Let's begin with a methionine. It sat on a helix of the target, its long, flexible, greasy side chain in the middle of the surface where the binder docked, and four different binder residues touched it. The target was an SCP2 domain-containing protein from Actinomycetota, possibly one domain of a longer chain. The binder was a nanobody, a single antibody domain that reaches its target mostly through three loops, CDR1 to CDR3. Every structure and every ranking in this talk was computed, not measured, and any of them may be mistaken.

Target sequence: MSKWLSQEWLDETRKMAEGQPDRPGASARMQYVVTGAPDGDIEYYWVLENGKILESQLGRLDDAEVTLTTGYDDAMKIQKGELDANAAFMQGKVKVTGNMAKVMSLLPITNSPEYKQLQAEISAITEF

Starting nanobody: QVQLAESGGGLVQAGGSLRLSCAASGRTDINFLGGWFRQAPGKERDFVAGINVATGITYYADSVKGRFTITRDNYKNTLYLQMDSLKPEDTAVYYCKGIFFDRDRDDIIDVWGQGTLVTVSS

Co-folded model of the target and the binder:
């Protein structure tokens, strides 16, 4: 069990994601911002290359191509599988800035069976 | 610019059915997500149902699961909301929403319809 949004959690989830299929063209420098967490906003980033997470770190990525901003409670519901990420985006609960072509290329991945399985596995090892 | 027009609202008895339509006109930009929202008097606009246009995967608010069905006609660029087993609590103005990618601006645009009233009498 890893505390949600800790560096240990980010490291473990990156390792768990190594089994995901190669996804040519699914490459982006992704900034995540979780607002309103108990101890203040949490910032972390992923560096994706062809569907694989090369880096997963707390902090800011200077050359982020895409930034996703989500409130703490909504982000928790998404992580638990209680709120679908696309439905959250439709409702304005996820704010997206940056390279929209890259955002659009990544959206179908969140509906794949492999991704849904991974998300369930991550939720099972997460301490909220 | 894309415009959305809802139709199919009206007065219906509790237990009845209605089918709402949302037709998109204007630009032919890529539509990624479509959905329905509703606003009862004195309340905030609430999510009802959504569909991912590319995958066809649907999402529903808990209050409408099993009663409402969202679909899309690929050729007509039209969203539908089939509403069955209607309750007085479903009375609201229903709005459709589309999320489109504007290739020229490299940006997402949110487009709302003007709404259609659904009244469910007991």
């Amino acid at each position: 069990m890893s505390k949600w949004l800790s560096q240990e959690w980010l490291d473990e989830t990156r390792k768990m994601a190594e089994g995901q299929p190669d996804r040519p063209g699914a490459s982006a420098r992704m900034q995540y911002v979780v607002t309103g967490a108990p101890d203040g906003d949490i910032e972390y980033y992923w560096v994706l290359e062809n569907g694989k997470i090369l880096e997963s770190q707390l902090g800011r990525l200077d050359d982020a191509e895409v930034t996703l901003t989500t409130g703490y409670d909504d982000a928790m519901k998404i992580q638990k599988g209680e709120l679908d990420a696309n439905a959250a985006f439709m409702q304005g609960k996820v704010k997206v800035t940056g390279n929209m072509a890259k955002v659009m290329s990544l959206l179908p991945i969140t509906n794949s069976p492999e991704y849904k399985q991974l998300q369930a596995e991550i939720s099972a090892i997460t301490e909220f | 610019q894309v415009q959305l027009a809802e139709s199919g609202g009206g007065l219906v008895q509790a237990g009845g059915s209605l089918r709402l339509s949302c037709a998109a006109s204007g630009r032919t930009d890529i539509n990624f997500l479509g959905g329905w929202f509703r606003q009862a008097p004195g309340k905030e606009r609430d999510f009802v149902a959504g569909i991912n246009v590319a995958t066809g995967i649907t999402y529903y608010a808990d209050s409408v699961k099993g009663r409402f069905t969202i679909t899309r006609d690929n050729y007509k660029n039209t969203l539908y909301l089939q509403m069955d087993s209607l309750k007085p609590e479903d009375t609201a103005v229903y709005y459709c929403k589309g999320i489109f990618f504007d290739r020229d601006r490299d940006d997402i645009i949110d487009v709302w319809g003007q709404g259609t009233l659904v009244t469910v009498s007991s």

Residues were counted straight along each chain, not by an antibody numbering scheme. The methionine was the target's Met90. In the starting model, the binder's Leu33, Phe37, Lys97 and Ile99 all lay against it, and Lys97 also hydrogen-bonded to its backbone. Nearby, the target offered more greasy surface at Phe89, Met100 and Met104, with a polar rim at Asp84, Asn86 and Asn111. The binder's Phe32, Phe101 and Ile108 covered the greasy part, while Tyr59 worked the rim.

Each trial changed one or two binder residues in the best design so far, which I'll call the baseline.

## Trial 1: G34N and D106E

Two swaps came together, G34N in CDR1 and D106E in CDR3. Gly34 made only slight contact with the target's Met90, and Asp106 only grazed Asn99, Met100 and Ala101. The pair performed on par with the baseline in silico, so the baseline stayed. Asn34 still made slight contact with Met90, while Glu106 kept only a light touch on Met100. Both residues were marginal in this model, which probably explains why so little changed, though the pair can't tell us what either swap did alone.

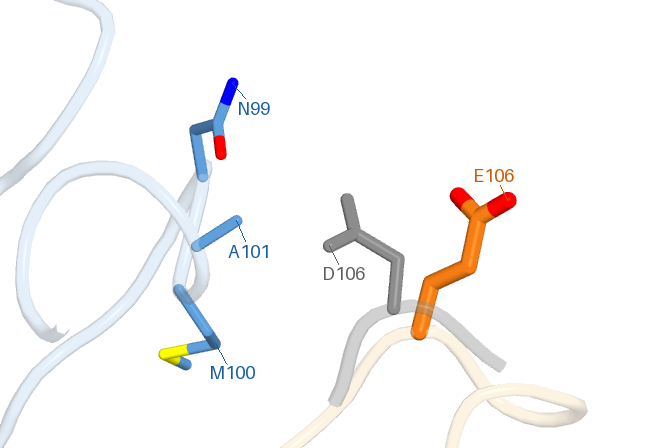
Close-up of D106E near the target's Asn99, Met100 and Ala101, with the old side chain in gray, the new one in orange and the target's residues in blue. Dashes in these pictures mark polar contacts in a single prediction; only those that persist from model to model count as bonds in the text.

## Trial 2: Y59H

Tyr59, in CDR2, lay against the target's Asp84, Asn86 and Ala87 and hydrogen-bonded to Asn111. This swap put a histidine there. It underperformed the baseline in silico, and the baseline stayed. The model could not place the variant with any confidence, so there were no new contacts to read. Histidine is also aromatic, but its ring is smaller and lacks tyrosine's hydroxyl, so it may have covered this patch less well.

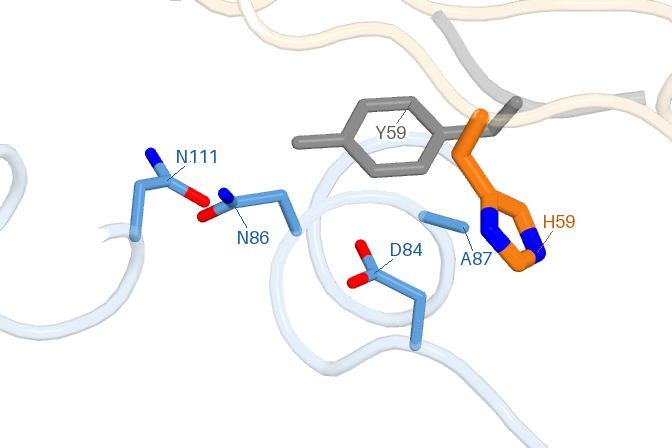
Close-up of Y59H with the target's Asp84, Asn86, Ala87 and Asn111.

## Trial 3: Y59R

The same tyrosine was swapped again, this time for arginine. Its contacts were as before: Asp84, Asn86 and Ala87, plus the hydrogen bond to Asn111. Arginine far underperformed the baseline in silico, and was not kept. Again no trustworthy pose emerged. On paper, a positive charge near the target's Asp84 sounds attractive. The prediction suggests that any such attraction did not make up for losing the tyrosine's aromatic ring.

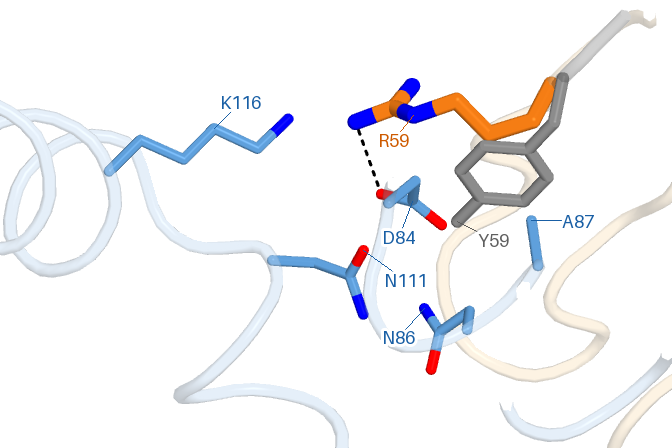
Close-up of Y59R with the target's Asp84, Asn86, Ala87, Asn111 and Lys116.

## Trial 4: I108F

Ile108, in CDR3, sat against the target's Phe89 and Met100. The swap replaced it with phenylalanine, greasy like isoleucine but larger and aromatic. It outperformed the baseline in silico, and I108F was carried forward. Phe108 kept both old contacts and added Val103 and Met104. The likely reason is simple: a bigger nonpolar side chain covered more of a nonpolar surface.

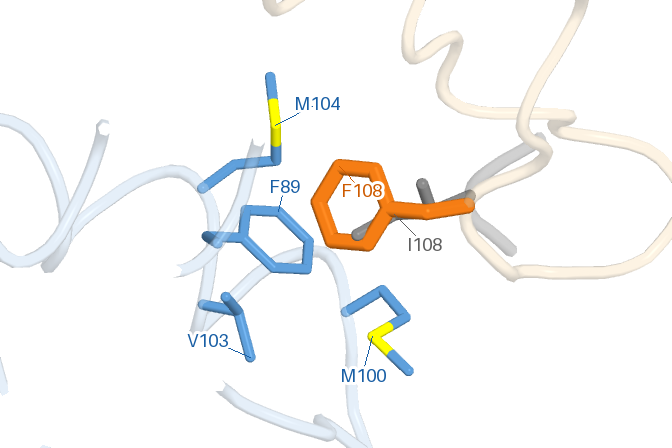
Close-up of I108F with the target's Phe89, Met100, Val103 and Met104.

## Trial 5: I99Y

Ile99, also in CDR3, rested on the target's Phe89 and Met90. Tyrosine took its place. Given what tyrosine did at position 59, you might have guessed either way. The variant far underperformed the baseline in silico, so Ile99 stayed. No dependable pose came out of the model. Tyrosine is much larger than isoleucine and carries a polar hydroxyl, and one or both may have suited this greasy spot poorly.

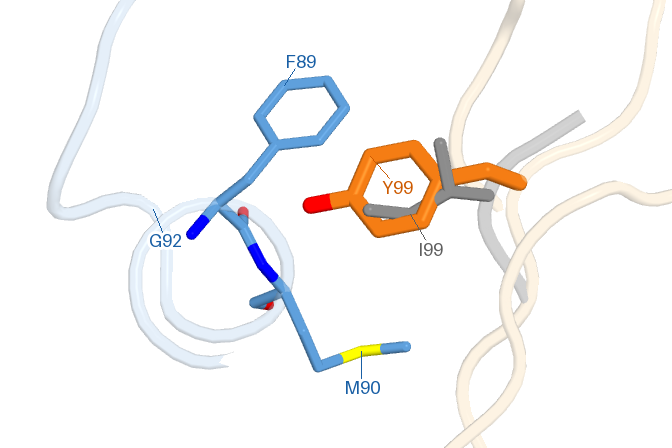
Close-up of I99Y, laid onto the earlier design's pose, with the target's Phe89, Met90 and Gly92.

## Trial 6: F32K

Phe32, in CDR1, was in contact with three greasy target residues: Phe89, Met104 and Leu107. The swap put a lysine there, long but positively charged at its tip. It far underperformed the baseline in silico, and the baseline stood. The model gave no reliable placement for the variant. A charged group is costly to bury among nonpolar side chains, which probably counted against lysine here.

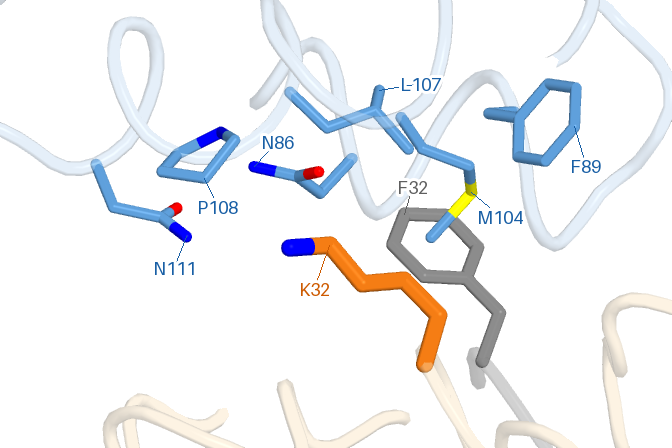
Close-up of F32K with the target's Asn86, Phe89, Met104, Leu107, Pro108 and Asn111.

## Trial 7: F101Y

Phe101, in CDR3, lay against the target's Met100. Its replacement, tyrosine, kept the aromatic ring and added a hydroxyl. The variant outperformed the baseline in silico, and F101Y was carried forward. Tyr101 touched both Met100 and Met104. The surroundings shifted too: the binder's Asp106 now packed against Met100 and hydrogen-bonded to its backbone, and Thr55 reached Asn111, while Phe32 let go of Met104 and Ile57 of Asn111. The wider contact of Tyr101 may have helped, but the contacts don't show how much came from the neighbors.

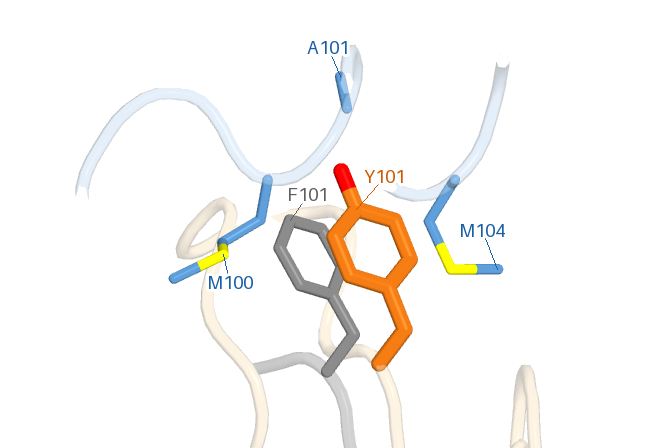
Close-up of F101Y with the target's Met100, Ala101 and Met104.

## Trial 8: F32D

Back to Phe32, which in the new baseline touched the target's Phe89 and Leu107. This time the swap was to aspartate, short and negatively charged. It far underperformed the baseline in silico and was dropped. Asp32 held no steady contact with the target, and the hydrogen bond from the binder's Asp106 to the backbone of Met100 was lost as well. Lysine and aspartate carry opposite charges, yet both fared badly here, so the shared problem was probably the loss of a greasy aromatic side chain.

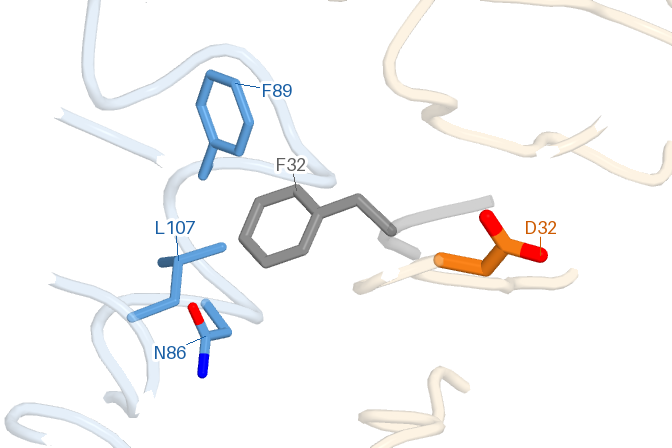
Close-up of F32D with the target's Asn86, Phe89 and Leu107.

## Trial 9: G34M and N52D

Another pair: G34M in CDR1 and N52D in CDR2. Gly34 made slight contact with the target's Met90, and Asn52 hydrogen-bonded to Asn111. Together the swaps outperformed the baseline in silico, and both were carried forward. Met34 touched Met90 no more than glycine had. Asp52 hydrogen-bonded to both Asn86 and Asn111, and Phe32 now reached Asn86, though Lys97 no longer packed on Met90. The extra hydrogen bond is a plausible contributor, but the two swaps were never tested apart, so neither can claim the gain.

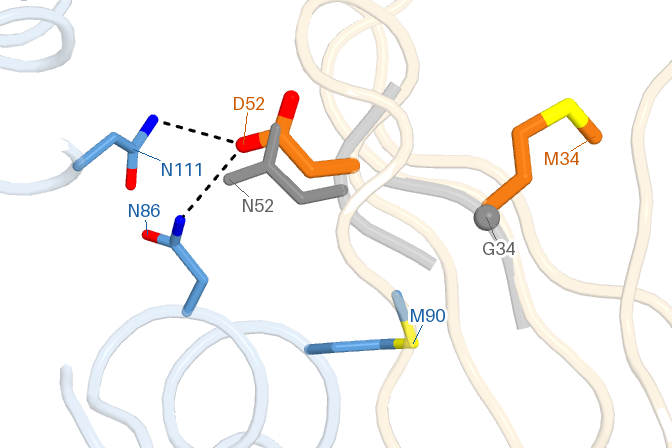
Close-up of N52D and G34M with the target's Asn86, Met90 and Asn111.

## Trial 10: D52T and F108Y

Two positions already changed in the baseline were changed again. Asp52, with its hydrogen bonds to the target's Asn86 and Asn111, became threonine. Phe108, lying against Phe89, Met100, Val103 and Met104, became tyrosine. The pair far underperformed the baseline in silico, and neither swap was kept. Thr52 only grazed Leu107, and Tyr108 held on to Met100 alone. Several neighbors shifted, some gaining contacts and some losing them. Lost hydrogen bonds on one side and lost greasy contact on the other could each have hurt, and this trial can't weigh them.

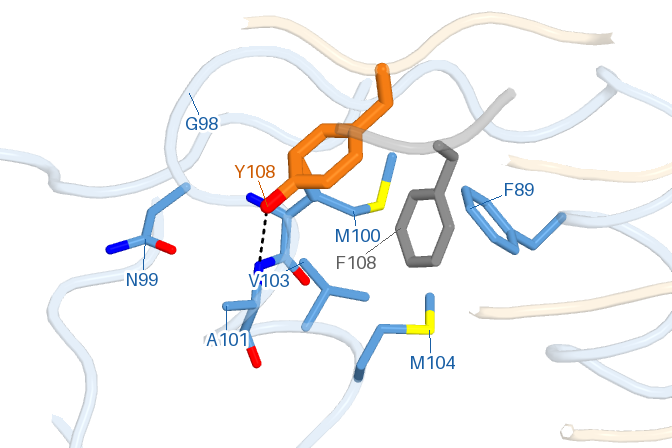
Close-up of F108Y with the target's Phe89, Gly98, Asn99, Met100, Ala101, Val103 and Met104.

## Trial 11: L33M and D107S

Leu33, in CDR1, packed against the target's Asn86 and Met90. Asp107, in CDR3, made only slight contact with Met100. They became methionine and serine. The pair far underperformed the baseline in silico, so the baseline held. Oddly, Met33 kept both of Leu33's contacts, and Ser107 still grazed Met100. The losses were elsewhere: Asp52 gave up its hydrogen bonds to Asn86 and Asn111, and Phe32 left Asn86. Those losses may account for the drop, but the contacts don't show which swap caused them.

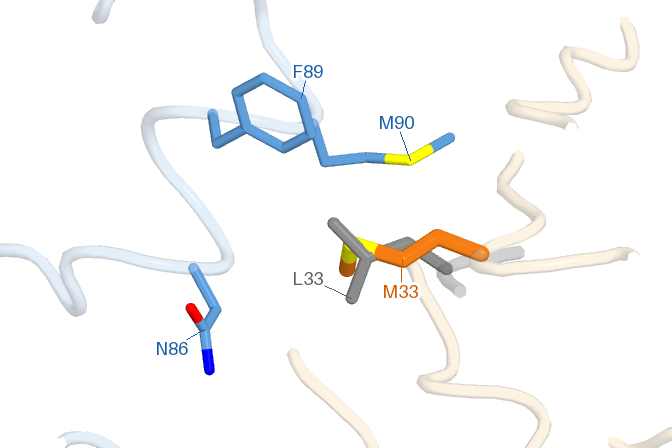
Close-up of L33M with the target's Asn86, Phe89 and Met90.

## Trial 12: Y59K and D106I

Tyr59 now packed on the target's Asp84, Asn86 and Ala87 and hydrogen-bonded to Asn86. Asp106 packed on Met100 and hydrogen-bonded to the backbone of Met100 and Ala101. The swaps were to lysine and isoleucine. This pair far underperformed the baseline in silico and went no further. The model settled on no convincing pose. Lysine lacks the aromatic ring and isoleucine cannot make side-chain hydrogen bonds, so either change could have done the damage.

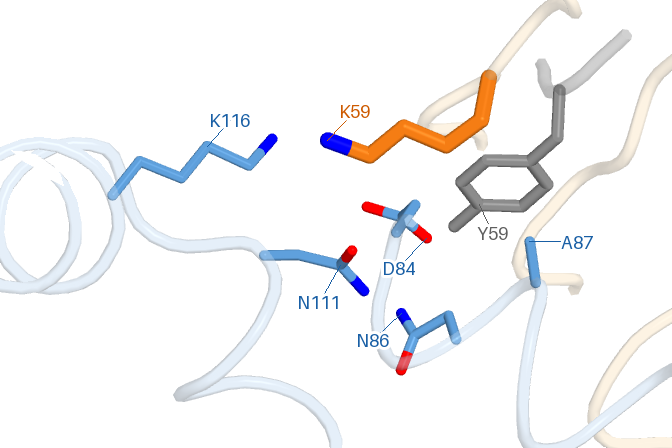
Close-up of Y59K with the target's Asp84, Asn86, Ala87, Asn111 and Lys116.

## Trial 13: K97I

Lys97, in CDR3, hydrogen-bonded through its side chain to the backbone of the target's Met90. Isoleucine replaced it. Met90 is greasy, so a greasy partner might look reasonable. The variant far underperformed the baseline in silico, and Lys97 stayed. No believable pose was found. Isoleucine's side chain cannot hydrogen-bond, and losing that link to the backbone is the likeliest reason.

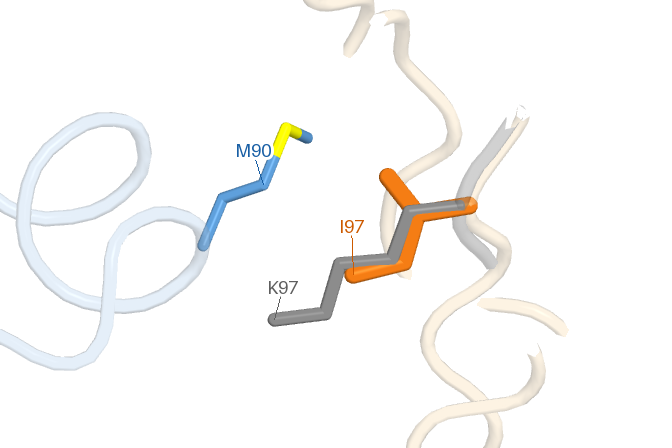
Close-up of K97I, laid onto the earlier design's pose, with the target's Met90.

## Trial 14: D107E

Asp107 returned, this time on its own, still with only a light touch on the target's Met100. Glutamate kept the negative charge on a slightly longer side chain. It performed level with the baseline in silico, and the baseline was unchanged. Glu107 touched Met100 just as lightly. With the charge kept and so little contact at stake, a flat result was unsurprising.

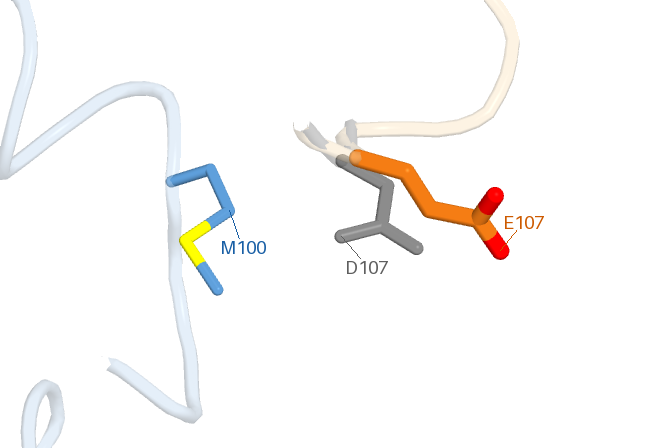
Close-up of D107E with the target's Met100.

## Trial 15: I99M

Ile99, still against the target's Phe89 and Met90, was swapped for methionine, another greasy side chain but unbranched and more flexible. It underperformed the baseline in silico and was set aside. Met99 touched the same two residues, while Phe32 lost Asn86 and Thr55 lost Asn111. Perhaps the compact, branched isoleucine simply filled this spot better than either tyrosine or methionine, though the direct contacts alone don't explain the drop.

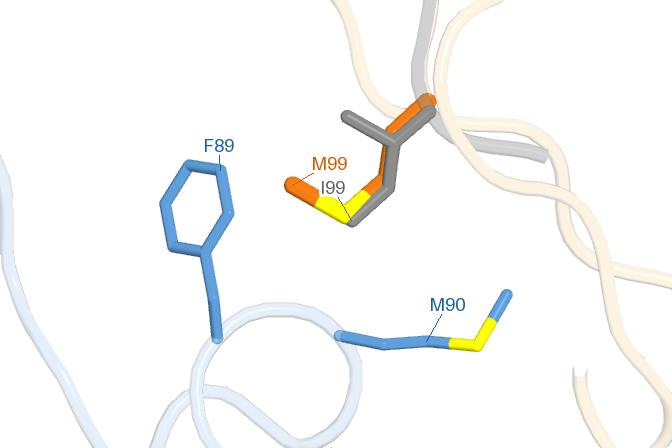
Close-up of I99M with the target's Phe89 and Met90.

## Trial 16: I57S

Ile57, in CDR2, had only a faint contact with the target's Asn111. Serine, smaller and polar, replaced it. The variant matched the baseline in silico, so nothing was carried forward. Ser57 had no lasting contact with the target. Ile57 had been contributing little to begin with, which fits the result.

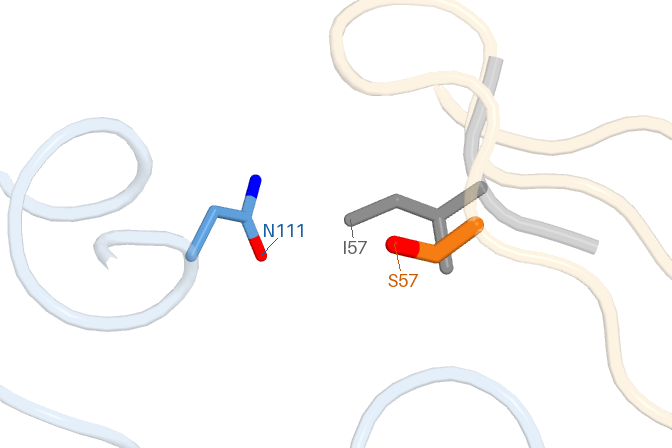
Close-up of I57S with the target's Asn111.

## Trial 17: Y101D

Tyr101 touched the target's Met100, Ala101 and Met104. The swap was to aspartate, small and negatively charged. It far underperformed the baseline in silico, and Tyr101 remained. The model found no pose it could stand behind. Aspartate offers no ring to cover the two methionines, and its charge probably sat poorly beside them.

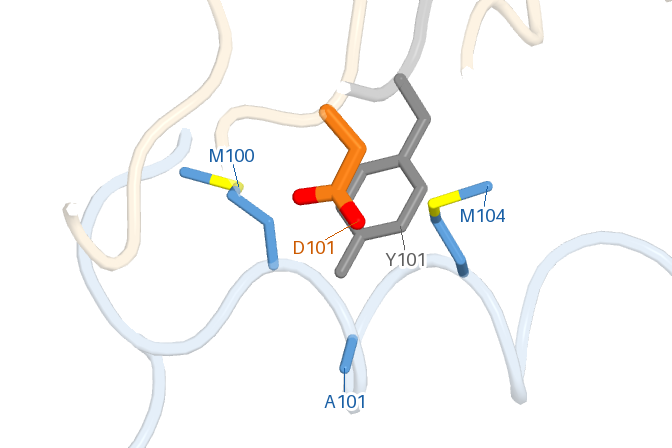
Close-up of Y101D with the target's Met100, Ala101 and Met104.

## Where the design ended up

The best design was the baseline left by trial 9, carrying G34M, N52D, F101Y and I108F. It far outperformed the starting nanobody in silico, and its interface was modelled with confidence.

Final nanobody: QVQLAESGGGLVQAGGSLRLSCAASGRTDINFLMGWFRQAPGKERDFVAGIDVATGITYYADSVKGRFTITRDNYKNTLYLQMDSLKPEDTAVYYCKGIFYDRDRDDFIDVWGQGTLVTVSS

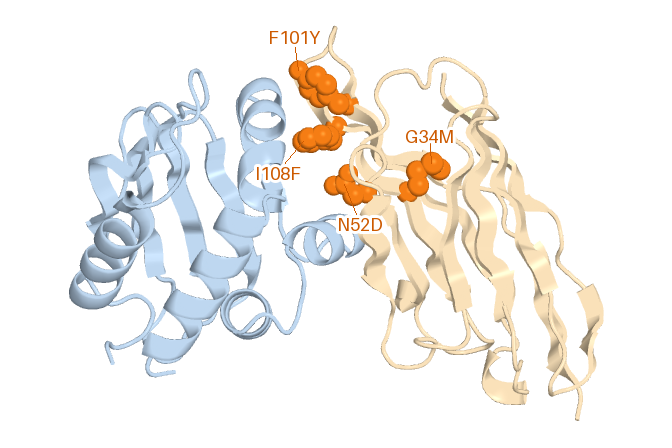
The whole final complex, with the target in pale blue, the binder in pale orange and the side chains that differ from the start as orange spheres.

## What this target wants from a binder

The predictions favored a greasy, largely aromatic center with a few well-placed polar contacts. At position 32, they favored phenylalanine against the target's Phe89 and Leu107, and both charged replacements fared far worse. At 108, phenylalanine beat isoleucine; tyrosine there was tried only alongside D52T, so its poor showing stays unresolved. At 101, tyrosine beat phenylalanine beside Met100 and Met104, and aspartate did badly. At 99, isoleucine was favored over both methionine and tyrosine, so more size was not always better.

Among the polar contacts, Lys97 looked important for its hydrogen bond to the backbone of Met90. Tyr59 was favored along the rim at Asp84, Asn86 and Ala87: histidine and arginine each did worse alone, as did lysine in a pair. Asp52, bonded to Asn86 and Asn111, looked promising, but it arrived with G34M and left with F108Y, so its own share is unknown. Asp106 and Leu33 are similarly uncertain, since they were changed only in pairs.

Positions 57 and 107 tolerated the single swaps tried, and look like places where change costs little. What the predictions warned against was putting charge at 32 or 101, or giving up the side-chain hydrogen bond at 97.